Nanobody binding to a phage antirepressor KilAC domain

The binder covered a surface of helices and neighbouring loops, where hydrophobic side chains lay among charged and polar ones. This surface belonged to a phage antirepressor KilAC domain-containing protein from Gammaproteobacteria, possibly represented here by a single domain. All structures and binding effects were computed, and experiments would be needed to confirm them.

Target: PKAPKAAFVDHYVDVGTSKSLRETAKILKMPEKAMIERLIEDRLLFRQSGKLLPFASEKVKPLFTVKTGTAECGHNYTQTRVTAEGMRFIAEQYATELML

Starting nanobody: QVKLEESGGGLVQAGRSLRLSCAASEHDDSILYLGWFRQAPGKERESVAVINLVIDRASYADSVKGRFTISRDNAKKTLYLQMNSLKPEDTAVYYCAASYSYSREPDSWGQGTQVTVSS

Predicted complex (target, then binder):
Amino acid sequence: PKAPKAAFVDHYVDVGTSKSLRETAKILKMPEKAMIERLIEDRLLFRQSGKLLPFASEKVKPLFTVKTGTAECGHNYTQTRVTAEGMRFIAEQYATELML
Amino acid sequence: QVKLEESGGGLVQAGRSLRLSCAASEHDDSILYLGWFRQAPGKERESVAVINLVIDRASYADSVKGRFTISRDNAKKTLYLQMNSLKPEDTAVYYCAASYSYSREPDSWGQGTQVTVSS
């Protein structure tokens, strides 16, 4: 099936309240690039093979989830998303500094 | 939860310095925020300086920026507050506190140490 619930939604269903990094920046009214650069600088996220991934430490894990699945073309993908706690953390630590 | 004990308070003249210490009973990697609060007579307790231990970033109340410095010594399990250029309005009971949640609401408090700044 083209959009099978299992293939797309294994992690997606578990994080239904999570937001993409772009959605997070939009909601918090922060420049997306600046937000991401700051998250990398503070070692919450890192780049690996062109992907943004969260560090695996116990303090970082609750802030993000990682959505995985298989696209229609059959390729696997990985997307880091922001949990409700992550949203609150980013707003409190960065939004007043990076707003606009 | 960690037990916290403050020390280093006292009477000091305005313009002078004082260093507060907060000893933790144990090393606890679950602590997310560690910091200092103060309460002046007739006022509500307020945040003074906080270390966000997720990103190792210190934040300060506007009234103390440039004068106070928060730091910690992991080997000694001790949090410090260096208070320079003290003013009479800094007079308060100072509390060390730790939070285990991202809401930053403290879960553990010390007993408090009195700081009195005379002119």

Residues are numbered sequentially, without an antibody numbering scheme. At the outset, the nanobody's CDR1 loop touched target Lys59, CDR2 met a region around target Phe89, and CDR3 reached target Pro62, Leu63, Glu85 and Glu92. Each trial edited the best nanobody so far, called the parent, and was compared with it.

Trial 1. Under Arg57→His in CDR2, interaction with the target was predicted to be disfavoured. Arginine had formed a salt bridge with target Glu97 and a hydrogen bond to the backbone of target Gln93, despite lying near the like-charged target Arg38. Histidine, shorter and mostly neutral, probably could not replace these links. The variant had no reliable pose, and the parent stayed.

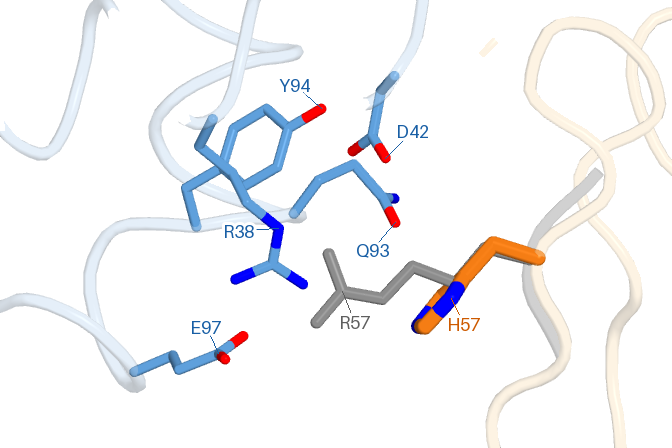
Arg57→His overlaid on the parent's pose near target Arg38, Gln93 and Glu97, with the old side chain gray, the new one orange and target residues blue. The close-ups each come from a single predicted structure, whose polar contacts are dashed; the text goes by what most predictions agree on, which may be fewer bonds.

Trial 2. Predicted affinity for Tyr100→Leu in CDR3 was improved. Neither residue touched the target consistently, so the contacts did not explain the gain. The edit was carried forward.

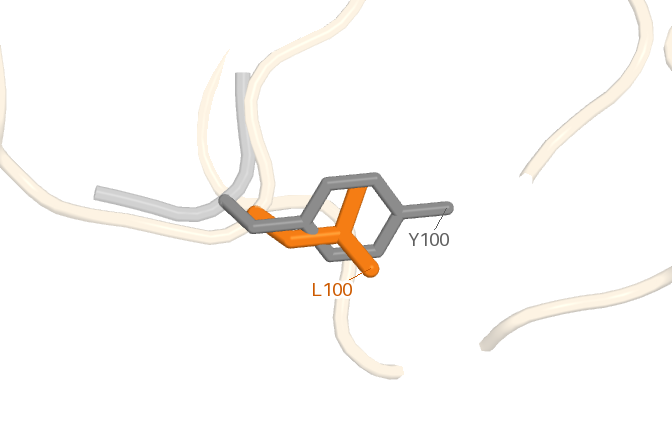
Tyr100→Leu, the old binder overlaid on the new pose, with no target residue close enough to draw.

Trial 3. In the calculations, Ile55→His in CDR2 appeared to compromise binding severely. Isoleucine had nestled against target Asp42, Leu44, Phe89 and Gln93. A polar ring presumably suited this partly hydrophobic patch poorly, and no dependable binding arrangement emerged. The edit was dropped.

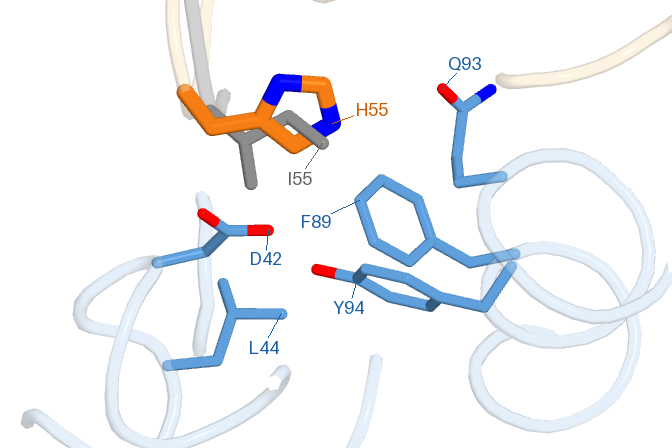
Ile55→His overlaid on the parent's pose beside target Asp42, Leu44, Phe89 and Gln93.

Trial 4. The Leu53→Val variant, in CDR2, was predicted to bind far less strongly than the parent. Leucine had only grazed target Lys59, yet valine left the complex without a credible pose. So small a contact could hardly explain the loss; leucine may have supported the loop's shape. It was retained.

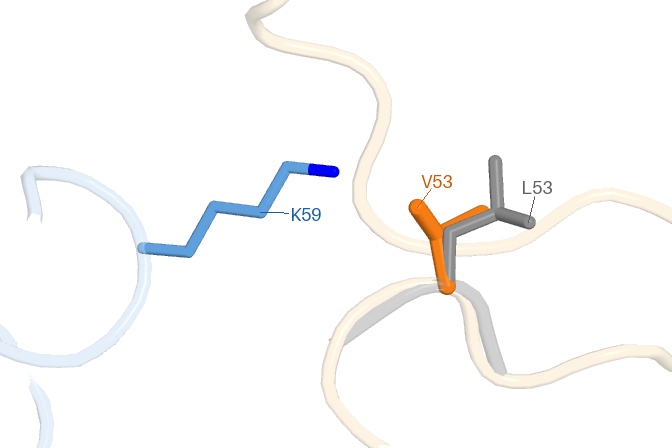
Leu53→Val overlaid on the parent's pose near target Lys59.

Trial 5. With Ile55→Thr, the modelled interaction was strongly disfavoured. Threonine branches like isoleucine but is smaller and carries a hydroxyl, so it probably offered too little nonpolar surface to target Leu44 and Phe89. Its placement was uncertain, and isoleucine stayed.

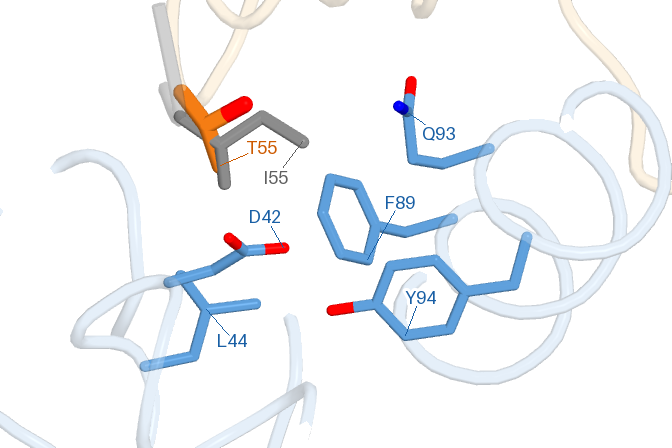
Ile55→Thr with target Asp42, Leu44, Phe89 and Gln93.

Trial 6. Computed affinity for Arg104→Gly in CDR3 was improved. Arginine had rested against target Glu92 and formed a salt bridge with it, whereas glycine made no lasting contact. Elsewhere, binder Asp29 gained a backbone hydrogen bond to target Lys59. Removing a bulky side chain may have let the loops settle better. This variant became the parent.

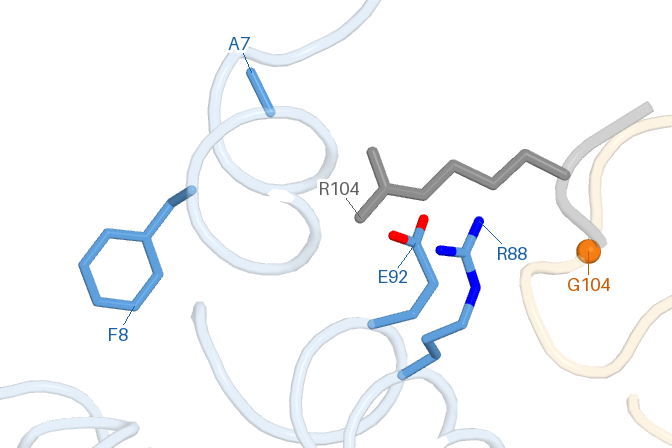
Arg104→Gly with target Arg88 and Glu92.

Trial 7. By prediction, Asn52→Ser in CDR2 greatly weakened binding. Asparagine had lain against target Phe89 and hydrogen-bonded to target Gln93. The shorter serine may have fallen short of both, a loss this parent apparently could not absorb. No trustworthy pose was found, and the edit was set aside.

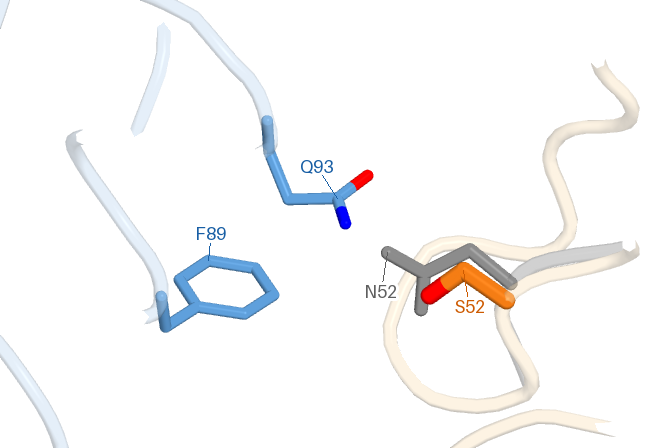
Asn52→Ser with target Phe89 and Gln93.

Trial 8. The Glu105→Gly variant, in CDR3, was expected to bind much less strongly than the parent. Glycine gave up a salt bridge with target Lys2, and binder Asp29 lost its bond to target Lys59. New contacts from binder Asn52 and Arg57 around target Gln93 and Tyr94 did not compensate. Lost charge pairing or a looser loop could have been responsible. Glutamate was kept.

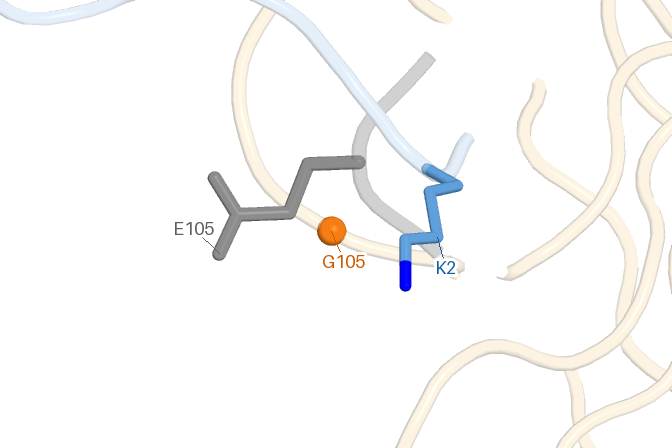
Glu105→Gly with target Lys2.

Trial 9. Under Asn52→Phe, interaction was predicted to be disfavoured. The ring touched target Phe89, Glu92 and Gln93 but could not keep asparagine's hydrogen bond. Binder Val54 also reached target Leu44, and binder Tyr102 gained a backbone hydrogen bond to target Arg88. Despite the added contacts, hydrophobic bulk seemed ill suited to this partly polar spot, and the parent stood.

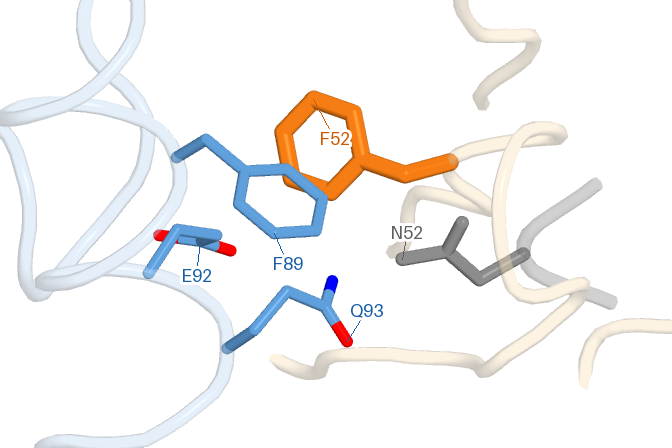
Asn52→Phe with target Phe89, Glu92 and Gln93.

Trial 10. Modelled affinity for Ile55→Asn was badly compromised. An amide replaced the hydrocarbon that had covered target Leu44 and Phe89, and no convincing pose resulted. Like histidine and threonine, it suggested that this position needed a nonpolar side chain. The edit was discarded.

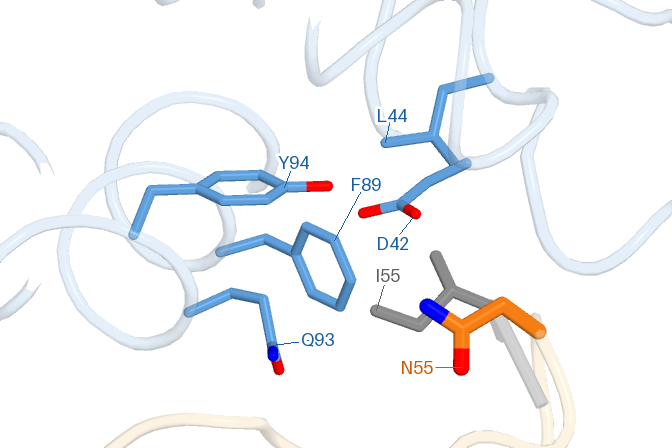
Ile55→Asn overlaid on the parent's pose beside target Asp42, Leu44, Phe89 and Gln93.

Trial 11. In the calculations, Tyr33→Lys in CDR1 appeared to boost binding. Tyrosine had only brushed target Phe89 and Gln93, while lysine formed a salt bridge with target Glu92. Binder Ser103 now leaned on target Arg88 and Glu92, and binder Gly104 made a backbone hydrogen bond to that glutamate. These gains plausibly outweighed losing the bond between binder Asp29 and target Lys59. The edit was adopted.

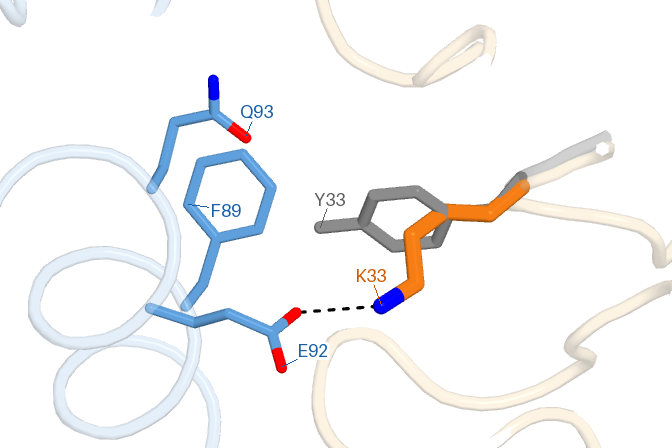
Tyr33→Lys with target Phe89, Glu92 and Gln93.

Trial 12. The Asn52→Leu variant was predicted to bind less strongly than the parent. Leucine contacted target Phe89 and Gln93 without the hydrogen bond. Binder Asp29, Val54 and Arg57 gained contacts, but binder Lys33 and Ser103 lost theirs with target Glu92, and binder Tyr102 no longer lay against target Lys59. Hydrophobic bulk here may again have shifted the fit, and the edit was not kept.

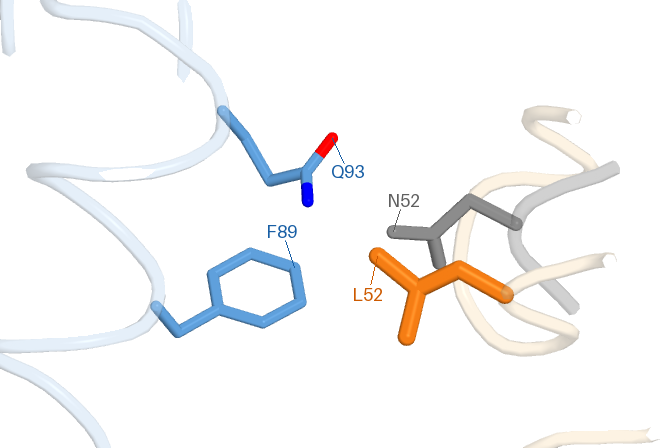
Asn52→Leu with target Phe89 and Gln93.

Trial 13. With Asn52→Ser, now made on the Lys33 parent, the modelled interaction was favoured. Serine merely skimmed target Phe89 and Gln93 and lost the hydrogen bond, while binder Val54 and Ser103 lost contact with target Lys59 and Glu92, respectively. These losses did not explain the gain. Only Tyr33→Lys separated this parent from that of trial 7, so the lysine's salt bridge may have made asparagine's bond dispensable. Serine was carried forward.

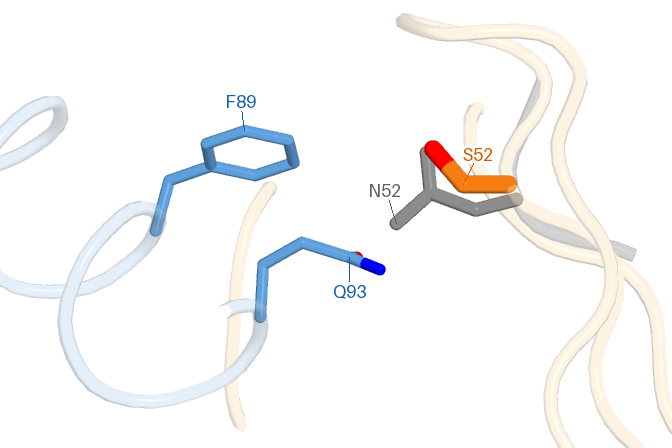
Asn52→Ser with target Phe89 and Gln93.

Trial 14. Predicted affinity for Tyr102→Leu in CDR3 was severely compromised. Tyrosine had spread across target Lys59, Pro62, Leu63, Glu85 and Phe89 and hydrogen-bonded to the Lys59 backbone. Leucine, lacking both ring and hydroxyl, probably could not anchor the loop there, and gave no reliable pose. Tyrosine stayed.

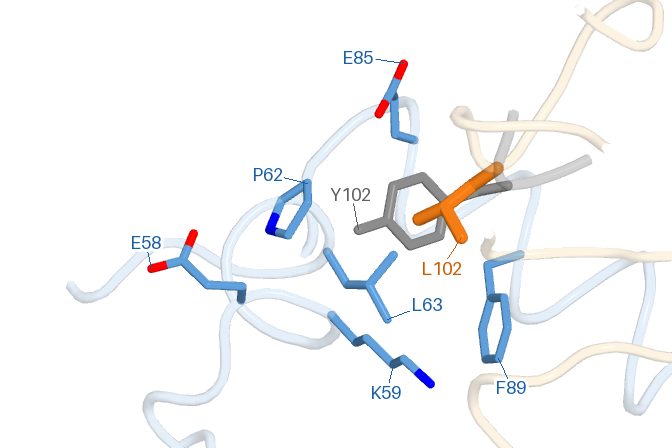
Tyr102→Leu with target Lys59, Pro62, Leu63, Glu85 and Phe89.

Trial 15. By prediction, Leu53→Pro weakened binding sharply. Proline, like leucine, hardly met target Lys59. Binder Val54 gained contact with that lysine, but binder Tyr102 stopped resting against it, and binder Gly104 lost its bond to target Glu92. As with valine, altered loop shape was a plausible cause. The parent was retained.

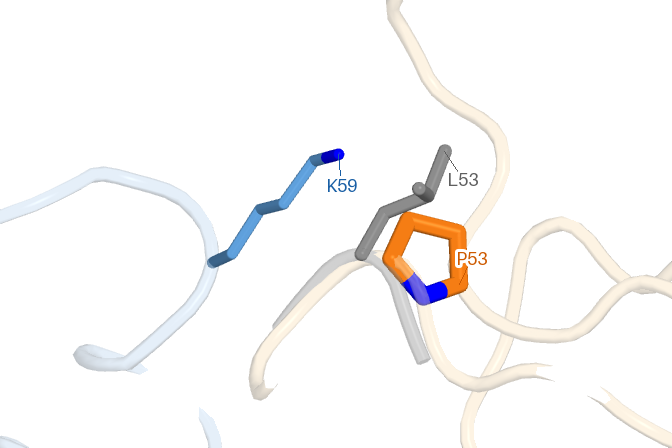
Leu53→Pro with target Lys59.

Trial 16. The Val54→Ile variant, in CDR2, was expected to bind far less strongly than the parent. Isoleucine kept valine's contact with target Phe89 and added target Leu63, while binder Leu53 gained a backbone hydrogen bond to target Lys59. However, binder Tyr102 lost its hydrogen bond and its contacts with target Lys59 and Pro62, touching target Arg88 instead. The extra carbon may have crowded the tyrosine out of place. Valine was kept.

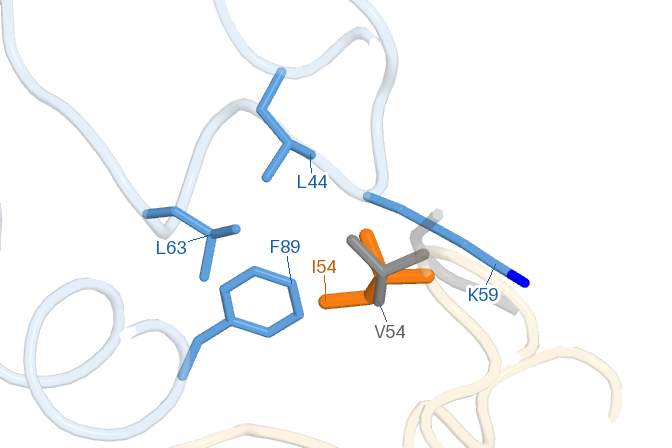
Val54→Ile with target Leu44, Lys59, Leu63 and Phe89.

Trial 17. Under Tyr102→Phe, interaction was predicted to be strongly disfavoured. The ring still met target Leu63, Glu85 and Phe89, but lost target Pro62 and both its packing and hydrogen bond with target Lys59. Binder Val54 reached Lys59, while binder Ser103 and Gly104 let go of target Arg88 and Glu92. Since only the hydroxyl was removed, it probably helped position the whole loop. The edit was dropped.

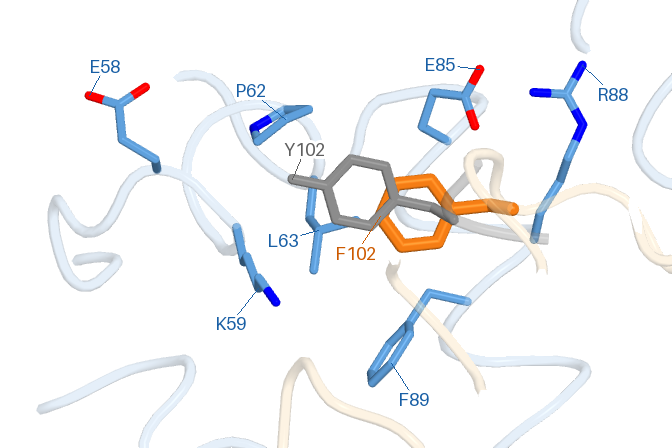
Tyr102→Phe with target Lys59, Pro62, Leu63, Glu85 and Phe89.

The best design came from trial 13 and combined Tyr33→Lys, Asn52→Ser, Tyr100→Leu and Arg104→Gly. It was predicted to bind far better than the starting nanobody, with a confidently modelled interface.

Final nanobody: QVKLEESGGGLVQAGRSLRLSCAASEHDDSILKLGWFRQAPGKERESVAVISLVIDRASYADSVKGRFTISRDNAKKTLYLQMNSLKPEDTAVYYCAASLSYSGEPDSWGQGTQVTVSS

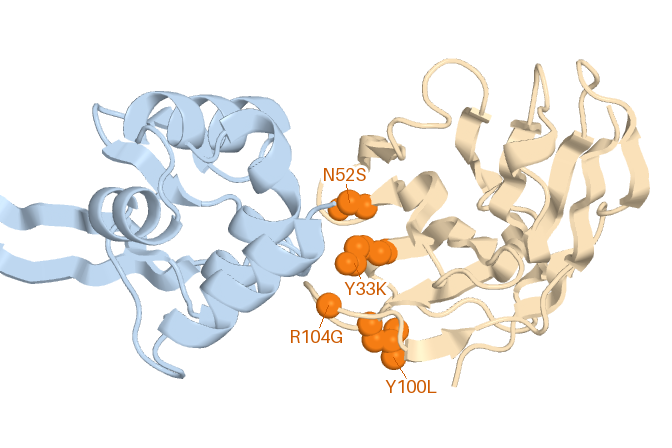
The final complex, with the target pale blue, the binder pale orange and side chains that differ from the start shown as orange spheres.

For this target, the predictions favoured hydrophobic cover of its Phe89, flanked by polar anchors. Binder position 55 wanted nonpolar isoleucine against target Leu44 and Phe89, with compact valine at 54. Position 102 wanted tyrosine, its ring over target Pro62 and Leu63 and its hydroxyl available to the target Lys59 backbone. Target Glu92 was best served by binder Lys33 and the backbone of binder Gly104. Arginine suited binder position 57, finally pairing with target Asp42, and small serine suited 52 only once Lys33 was present. Leucine was preferred at binder positions 53 and 100 despite little or no contact. The predictions argued against polar residues at 55, extra bulk at 54, large hydrophobic residues at 52, and removing the hydroxyl at 102 or the glutamate at 105.